The target is D,D-heptose 1,7-bisphosphate phosphatase from an unclassified Planctomycetota bacterium, possibly a single domain of the enzyme. The binder is a nanobody, numbered sequentially along its chain rather than by an antibody scheme.

Target sequence: MIDPRADGRLAHLPSHLKLALLDRDGTILDETGYLVDPKRVVLLPGAARAVARLNAAGVPVAVVTNQSAIARGMLDEAGLERIHSRLADELAHEEAHVDLWLFAPYHPDHCEPDPKEAERRKPGAGMLREALEHFGVAAGDAVTIGDSDRDLVAGERAGVASLLVLTGKGASELERAQARLGHDPACARDLAEAVELALAAGR

Starting nanobody: QVQLQESGGGLVQAGGSLRLSCAASGNINDKILMGWYRQAPGKEREFVAGIVQDSTYYADSVKGRFTISRDNAKNTVYLQMNSLKPEDTAVYYCAAFHQSSDLDYWGQGTQVTVSS

A model of the two together, with the target as the first chain:
């Protein structure tokens, strides 16, 4: 069986994955724009199975998501908590769980300037660093997976290997990601494939 | 690209009503967050009301007095403002937000003046 890291684009994947940092929208959830209603939570096909795969491998799972609807006045933290409770219930139907939920409510055009909150919002690395500290995991032992160039740049800034999924915005973001990174990003069709690549790299 | 054009502002006495309209053109769908913001002289711009799909949201200061609605066939968002107070005096801006591109689009604003 060929080690995925032998592919040059995948050489950065950790040899022993110890933490998965997952984007929410377009990666775990079907992309709906601004999700503000828990009844509109819809998992992408295969997403719960992918999370369960990480759980079974003993890899902690953190969700790291930009949630600027809060800054825009259209969602509060209690509302986001209800959305994530519904998402946790949907994952549990597939015997999957998330170990840590992180969000960035800040947006520079809707909030007083706050350098710490700006660093928290992707493509800033603040949420990724918080998750690494929480689990006691070195950046080289983690992977971040998302559907946007912001996810990849946040990974680069945190020293965390990244994979772009082509669900959600991923297919349309590929050219922009190439431009911002200065190289071709590592890609997977969906979260399930991304998880298999990340787990296989350690074998 | 999205372009936004507000209309319906003006001078009104306290207790009166106005209806603002925001006509949107360009790449618009019902998943885009649209809303109204206002800025009084010397104050920060603040959220007034927003709509995405069928969900509506209001700032506490206008709840029960203002109603946001959308006509998808006309790509137009409305703000019905009732029981107006002098404190509602501001420039009102229509906004459209694309979560995926993180781009914000703003109209030029329309003045609402509420006299006592």
């Amino acid at each position: 069986m060929i080690d995925p890291r032998a592919d040059g684009r995948l050489a950065h994947l950790p040899s022993h994955l110890k933490l998965a940092l997952l984007d929410r929208d377009g990666t775990i959830l079907d992309e709906t724009g601004y999700l503000v209603d828990p009844k509109r939570v819809v998992l992408l096909p295969g997403a719960a199975r992918a999370v369960a795969r990480l759980n079974a491998a003993g890899v902690p799972v953190a969700v790291v998501t930009n949630q600027s609807a809060i800054a825009r006045g259209m969602l509060d933290e209690a509302g986001l908590e209800r959305i994530h409770s519904r998402l946790a219930d949907e994952l549990a139907h597939e015997e999957a769980h998330v170990d840590l939920w992180l969000f960035a409510p800040y947006h520079p055009d809707h909030c007083e300037p706050d350098p710490k909150e700006a660093e928290r919002r992707k493509p800033g690395a603040g949420m990724l660093r918080e998750a690494l500290e929480h689990f006691g995991v070195a950046a080289g032992d983690a992977v971040t997976i998302g559907d946007s160039d912001r996810d990849l740049v946040a990974g680069e800034r945190a020293g965390v290997a990244s994979l772009l999924v082509l669900t959600g915005k991923g297919a349309s973001e590929l050219e922009r990601a190439q431009a911002r990174l200065g190289h071709d990003p590592a890609c997977a069709r969906d979260l399930a494939e991304a998880v298999e690549l990340a787990l296989a790299a350690g074998r | 690209q999205v372009q936004l054009q507000e209309s319906g502002g003006g001078l009104v006495q306290a207790g009166g009503s106005l209806r603002l309209s925001c006509a949107a053109s360009g790449n618009i769908n019902d998943k885009i967050l649209m809303g109204w913001y206002r800025q009084a002289p010397g104050k920060e711009r603040e959220f007034v009301a927003g709509i995405v799909q069928d969900s509506t949201y209001y700032a506490d200061s206008v709840k029960g007095r203002f109603t946001i609605s959308r006509d998808n066939a006309k790509n137009t968002v409305y703000l019905q403002m009732n029981s107006l107070k002098p404190e509602d005096t501001a420039v009102y801006y229509c906004a459209a937000f694309h979560q995926s591109s993180d781009l914000d689009y703003w109209g030029q604003g329309t003045q609402v003046t509420v006299s006592s």

The site on the target is mostly loops, with some helical residues. Y34, V36 and M74 offer nonpolar surface, H107 and H110 offer polar rings, and the charged residues include E31, D109, R40, R72, R121, R150 and K169. All structures and outcomes described here are computed predictions, not measurements. Every substitution is in the binder, and each mutant is built on and compared with the incumbent, the best design up to that point.

Following L33M/Q53R/Q99A/L103E, the binder is predicted to hold the target more tightly. In CDR1, M33 lies against target Y34 and M74, as the leucine does. In CDR2, R53 gives up the glutamine's hydrogen bond to target R40. In CDR3, A99 loses a hydrogen bond to the backbone of target Y34 and only grazes that loop, while position 103 makes no lasting contact either way. These contacts do not explain the gain, and no single substitution can be credited. The mutant becomes the incumbent.

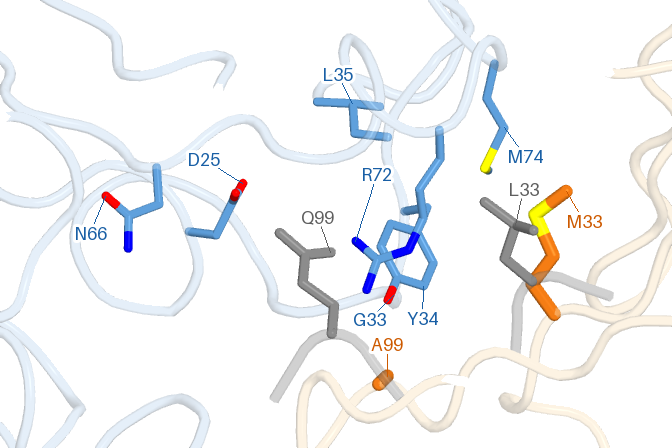
Q99A and L33M near target G33, Y34 and M74, with old side chains in gray, new ones in orange and target residues in blue. Dashes in these pictures mark polar contacts in a single prediction; the text counts only contacts that most of the models share.

The expected effect of F97Y on affinity is detrimental. F97, in CDR3, nestles among target Y34, R72, M74 and H110, whereas tyrosine keeps only Y34 and R72. The added hydroxyl finds no hydrogen-bond partner on the target and probably disturbs the seating of the ring. F97 stays.

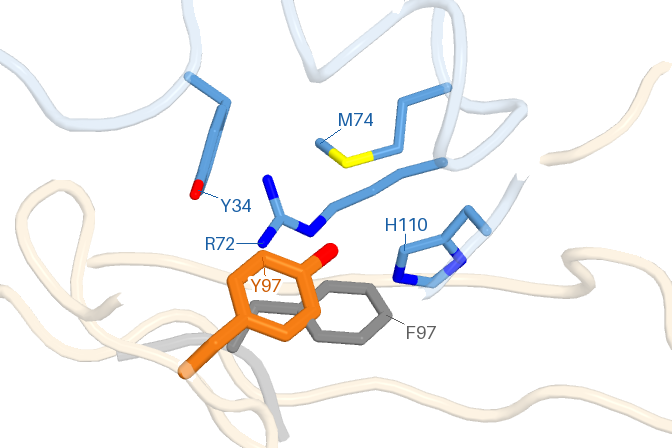
F97Y among target Y34, R72, M74 and H110.

For predicted binding, F97Y/A99T is detrimental. T99 leans on target Y34 more than alanine does, but Y97 now touches only R72. The threonine apparently cannot make up for the tyrosine, and neither is kept.

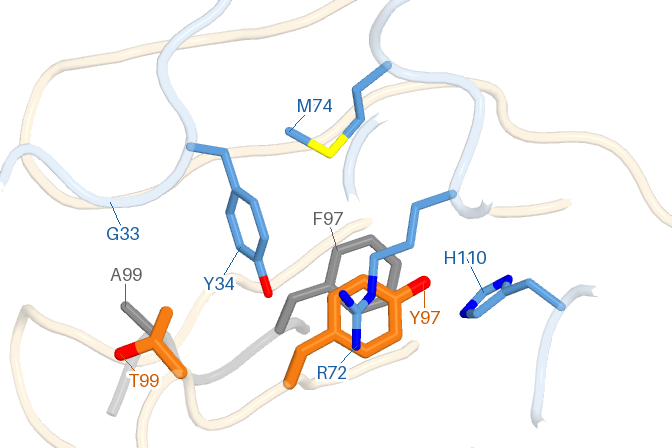
F97Y and A99T beside target G33, Y34, R72, M74 and H110.

With I32D, the binder is expected to bind more tightly. This CDR1 position has no lasting target contact as either residue, but others gain: binder K31 hydrogen-bonds to target T32, M33 reaches target A69, and R53 forms a salt bridge with target E31. The benefit seems indirect, perhaps because aspartate favors a different loop shape. D32 is carried forward.

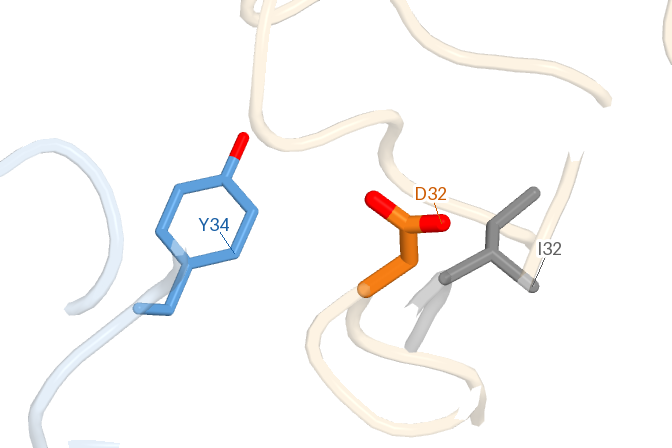
I32D, shown with target Y34.

The predicted effect of D32E/V52P/S55N/D102T on affinity is strongly detrimental. The mutant has no reliably modelled binding position, so only the old contacts can guide us. In CDR3, the incumbent's D102 forms salt bridges with target R72 and R121 and hydrogen bonds with Y34 and S68, and its backbone bonds to R72 and H107. Threonine cannot supply that charge. Proline may also distort CDR2, where V52 touches target V36, so the cause is unresolved. The incumbent stands.

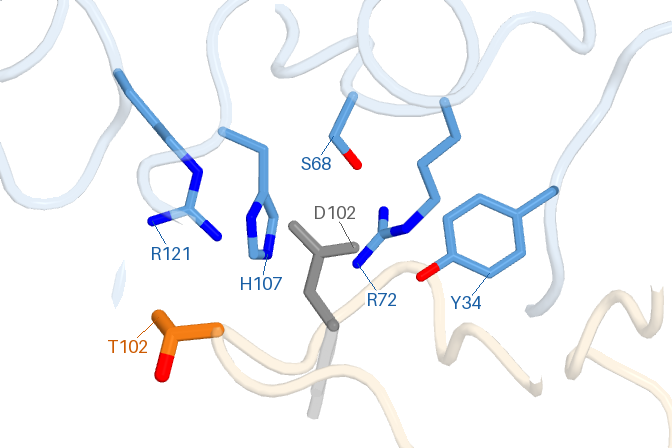
D102T near target Y34, S68, R72, H107 and R121, with the mutant laid onto the incumbent's pose.

In the model, R53E is detrimental to binding. R53 pairs with target E31 while sitting close to the like-charged R40, and glutamate pairs with R40 instead. Although that looks like a fair exchange, the hydrogen bonds from binder K31 to target T32 and from the D102 backbone to target R72 both disappear. Satisfying R40 may cost more elsewhere than it returns, and R53 remains.

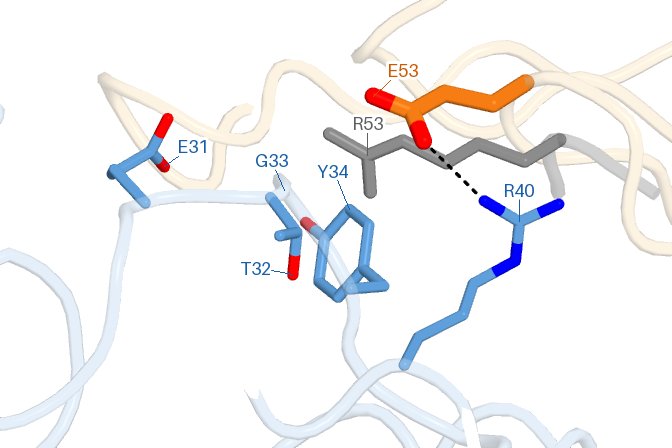
R53E with target E31, T32, G33, Y34 and R40.

Following K31R/D102G, the binder is predicted to bind less tightly. R31 loses the lysine's hydrogen bonds with target T32 and Y34, and G102 trades the aspartate's polar network for a faint touch on target H107. The nanobody shifts, and binder Y57 gains contact with target Y34, but this apparently does not cover the losses. Neither substitution is adopted.

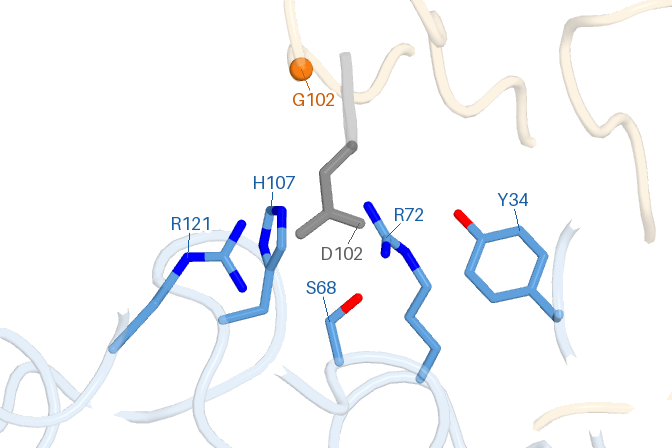
D102G among target Y34, S68, R72, H107 and R121.

The expected effect of G50R/R53N/F97Y/D102Y on affinity is severely detrimental. No dependable arrangement of the complex emerges. The mutant removes the salt bridges at 53 and 102, repeats the unfavorable Y97, and puts a long, charged side chain where CDR2 glycine skims target M74. Any of these could contribute, and the set is discarded.

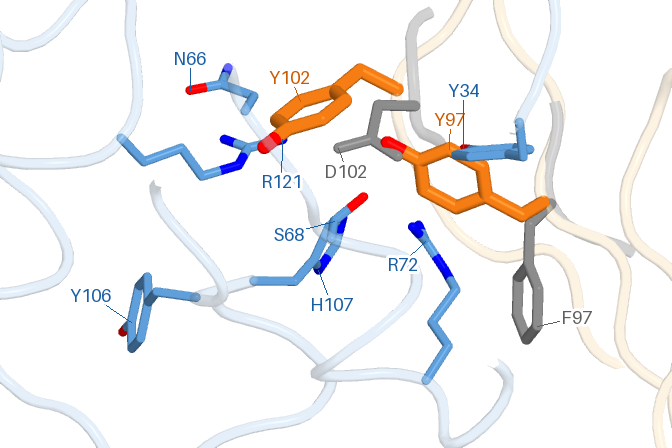
D102Y and F97Y near target Y34, R72, H107 and R121, with the mutant superimposed on the incumbent's pose.

For predicted binding, M33F/A99R is beneficial. F33 keeps the contact with target Y34 and M74, though not A69, and offers a rigid aromatic face to that patch. Where alanine rests on target G33 and Y34, R99 extends to form a salt bridge with E31 and lie along K169.

The nanobody also shifts. Binder R53 loses its bridge to E31 but escapes the repulsion from R40, and K31 lets go of target T32. Binder Y37 settles against target R72, V52 meets target Y34, and Y57 hydrogen-bonds to the Y34 backbone. The gain may come from either side chain or from the new fit as a whole. This mutant is the new incumbent.

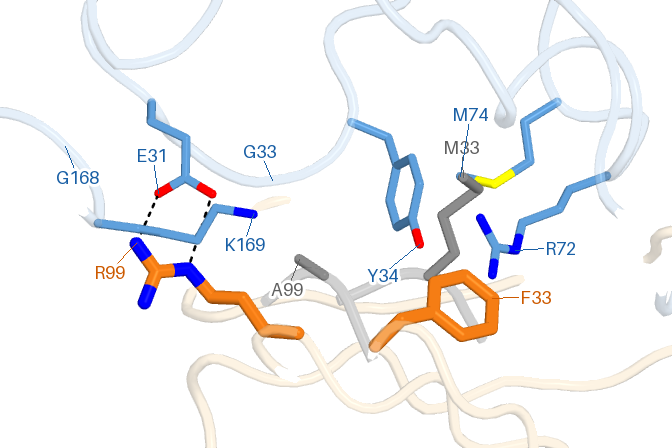
A99R and M33F with target E31, Y34, M74 and K169.

With F33M/Y57L, the binder is expected to bind far less tightly. M33 touches the same target residues as phenylalanine. In CDR2, however, Y57 spans target Y34, V36 and M74 and makes the backbone hydrogen bond, while leucine retains only M74. Binder V52 also leaves target Y34, and R99 leaves K169. The contacts point toward position 57, though the pair does not isolate it. Both are rejected.

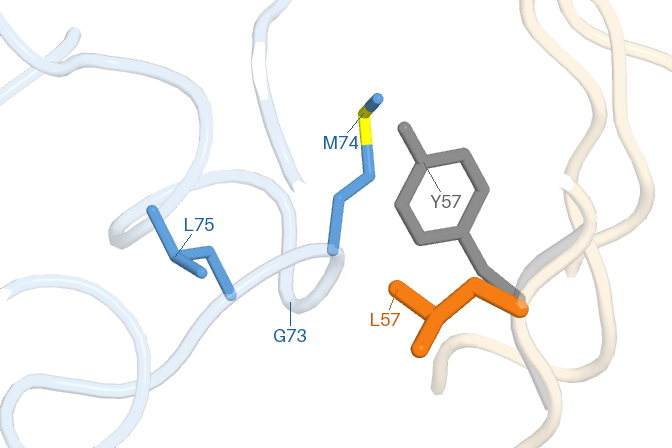
Y57L near target G73, M74 and L75, with the incumbent laid onto the mutant's pose.

The predicted effect of Y57F/F97W/R99Y/S100I on affinity is strongly detrimental. F57 still covers target V36 and M74 but loses Y34 and its hydrogen bond. W97 keeps the phenylalanine's contacts and adds a hydrogen bond to Y34. Y99 replaces the salt bridge to target E31 with a hydrogen bond, and I100 touches K169 but loses the serine's backbone bonds to target R150 and R176. Extra bulk seems a poor substitute for these polar contacts, and the incumbent is unchanged.

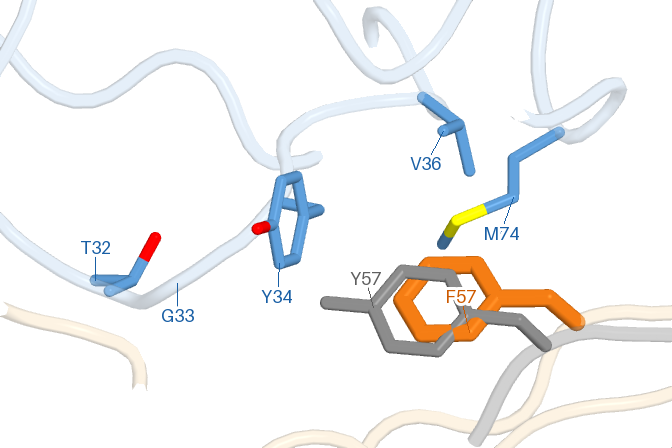
Y57F beside target Y34, V36 and M74.

For modelled binding, Y57K is detrimental. Lysine keeps target M74 and finds a salt bridge with D76, but abandons Y34 and V36. The nanobody shifts, bringing binder E44 near target E112 and binder R53 near target R40, both like-charge pairs. This single substitution suggests that the tyrosine helps set the binding orientation, so Y57 is retained.

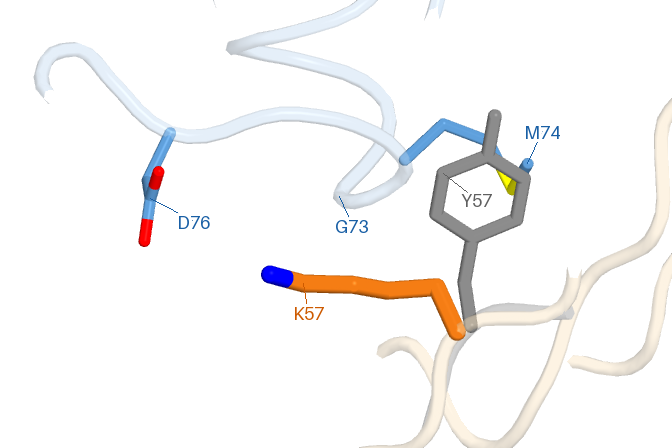
Y57K near target G73, M74 and D76, with the incumbent superimposed on the mutant's pose.

Following R53P/Y57S, the binder is predicted to bind less tightly. Position 53 only brushes the target as either residue. Serine at 57 scarcely reaches target V36 and M74 and loses Y34, which fits a need for the full tyrosine, although proline could also alter the loop. The mutant is dropped.

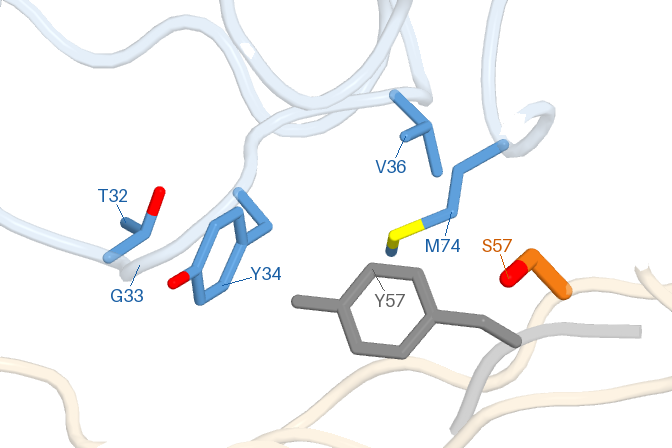
Y57S with target Y34, V36 and M74.

The expected effect of R99Y/D102N on affinity is heavily detrimental. Y99 stays against target E31 and K169 but forms no salt bridge. N102, though nearly the shape of aspartate, leaves target R72, R121 and H107 and just grazes R150 and R176. Charge probably matters at one or both positions, and R99 and D102 stay.

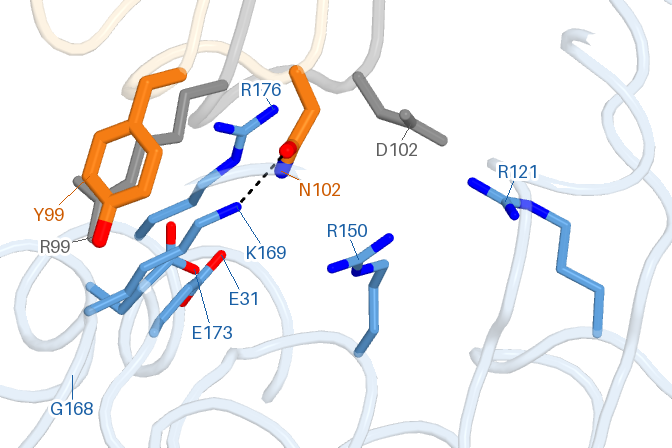
D102N and R99Y with target E31, R121, R150, K169 and R176.

For predicted binding, R53D/Y57R/R99Y/S100D is strongly detrimental. D53 pairs with target R40, and R57 pairs with target D76 while lying along M74 and L75. Yet position 57 loses target Y34, Y99 only hydrogen-bonds to E31, and D100 loses the backbone bonds to R150 and R176. As the nanobody shifts, framework Y37 parts from target H110 and F47 from M74. The new salt bridges seem not to repay these losses, and nothing is carried forward.

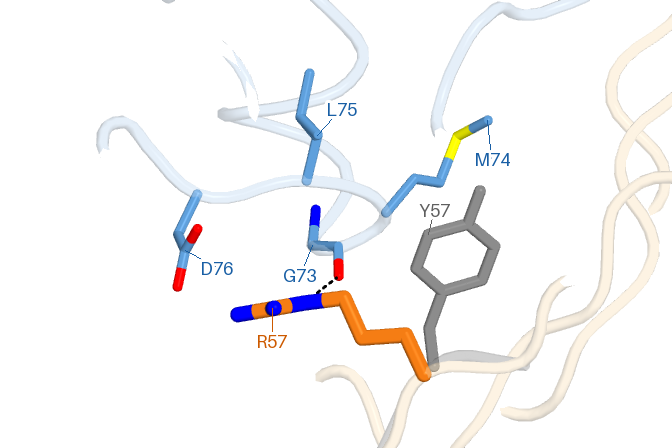
Y57R near target G73, M74, L75 and D76, with the incumbent laid onto the mutant's pose.

With H98L/S100V, the binder is expected to bind about as tightly as the incumbent. Position 98, in CDR3, has no persistent target contact as either residue. V100 keeps the backbone bond to target R150 but not R176, and binder F97 loses touch with target Y34. The serine side chain appears dispensable, but with no clear gain the incumbent stays.

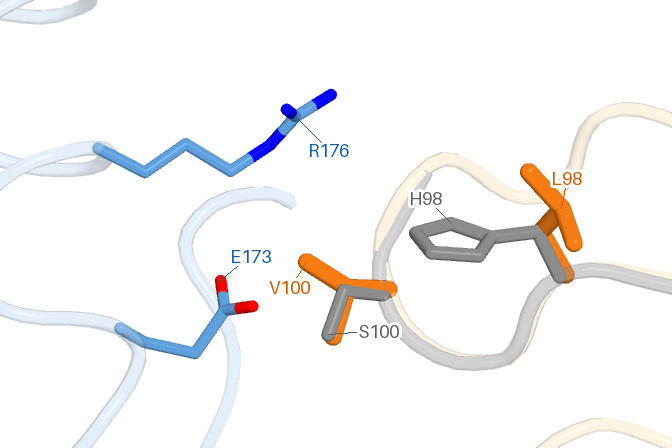
S100V and H98L, shown with target E173 and R176.

The best design overall is therefore the M33F/A99R mutant, which differs from the start by I32D/L33F/Q53R/Q99R/L103E. It is predicted to bind far better than the starting nanobody, with moderate confidence in the modelled interface.

Final nanobody: QVQLQESGGGLVQAGGSLRLSCAASGNINDKDFMGWYRQAPGKEREFVAGIVRDSTYYADSVKGRFTISRDNAKNTVYLQMNSLKPEDTAVYYCAAFHRSSDEDYWGQGTQVTVSS

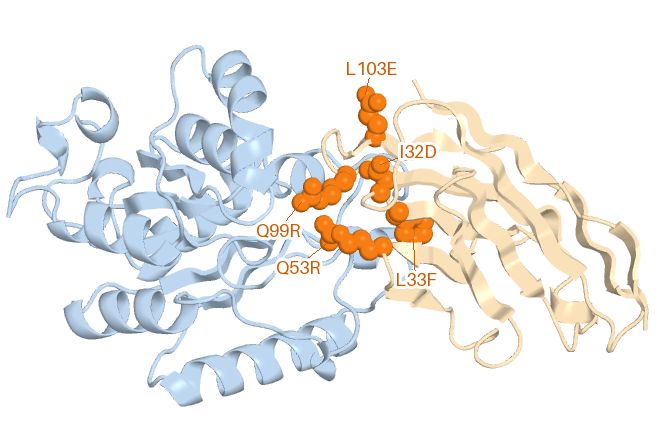
The whole final complex, with the target in pale blue, the binder in pale orange and side chains that differ from the start as orange spheres.

The predictions favor aromatic cover over target Y34, V36, M74 and H110, supplied by binder F33, Y57 and F97 with framework Y37, F47 and W106. The most direct evidence is for tyrosine at 57, which also bonds to the Y34 backbone, and for phenylalanine over tyrosine at 97. Around this core they favor matched charges in CDR3: R99 for target E31, D102 for R72 and R121, and D104 for R72. Positions 99 and 102 are only ever changed alongside others, and 104 is never varied, so those assignments are inferences. Aspartate is preferred to isoleucine at 32 despite making no direct contact, and 98 and 100 tolerate at least the leucine and valine pair. The predictions argue against replacing Y57, adding a hydroxyl at 97, neutralizing 99 or 102, and seeking salt bridges to target R40 or D76 at the expense of existing contacts.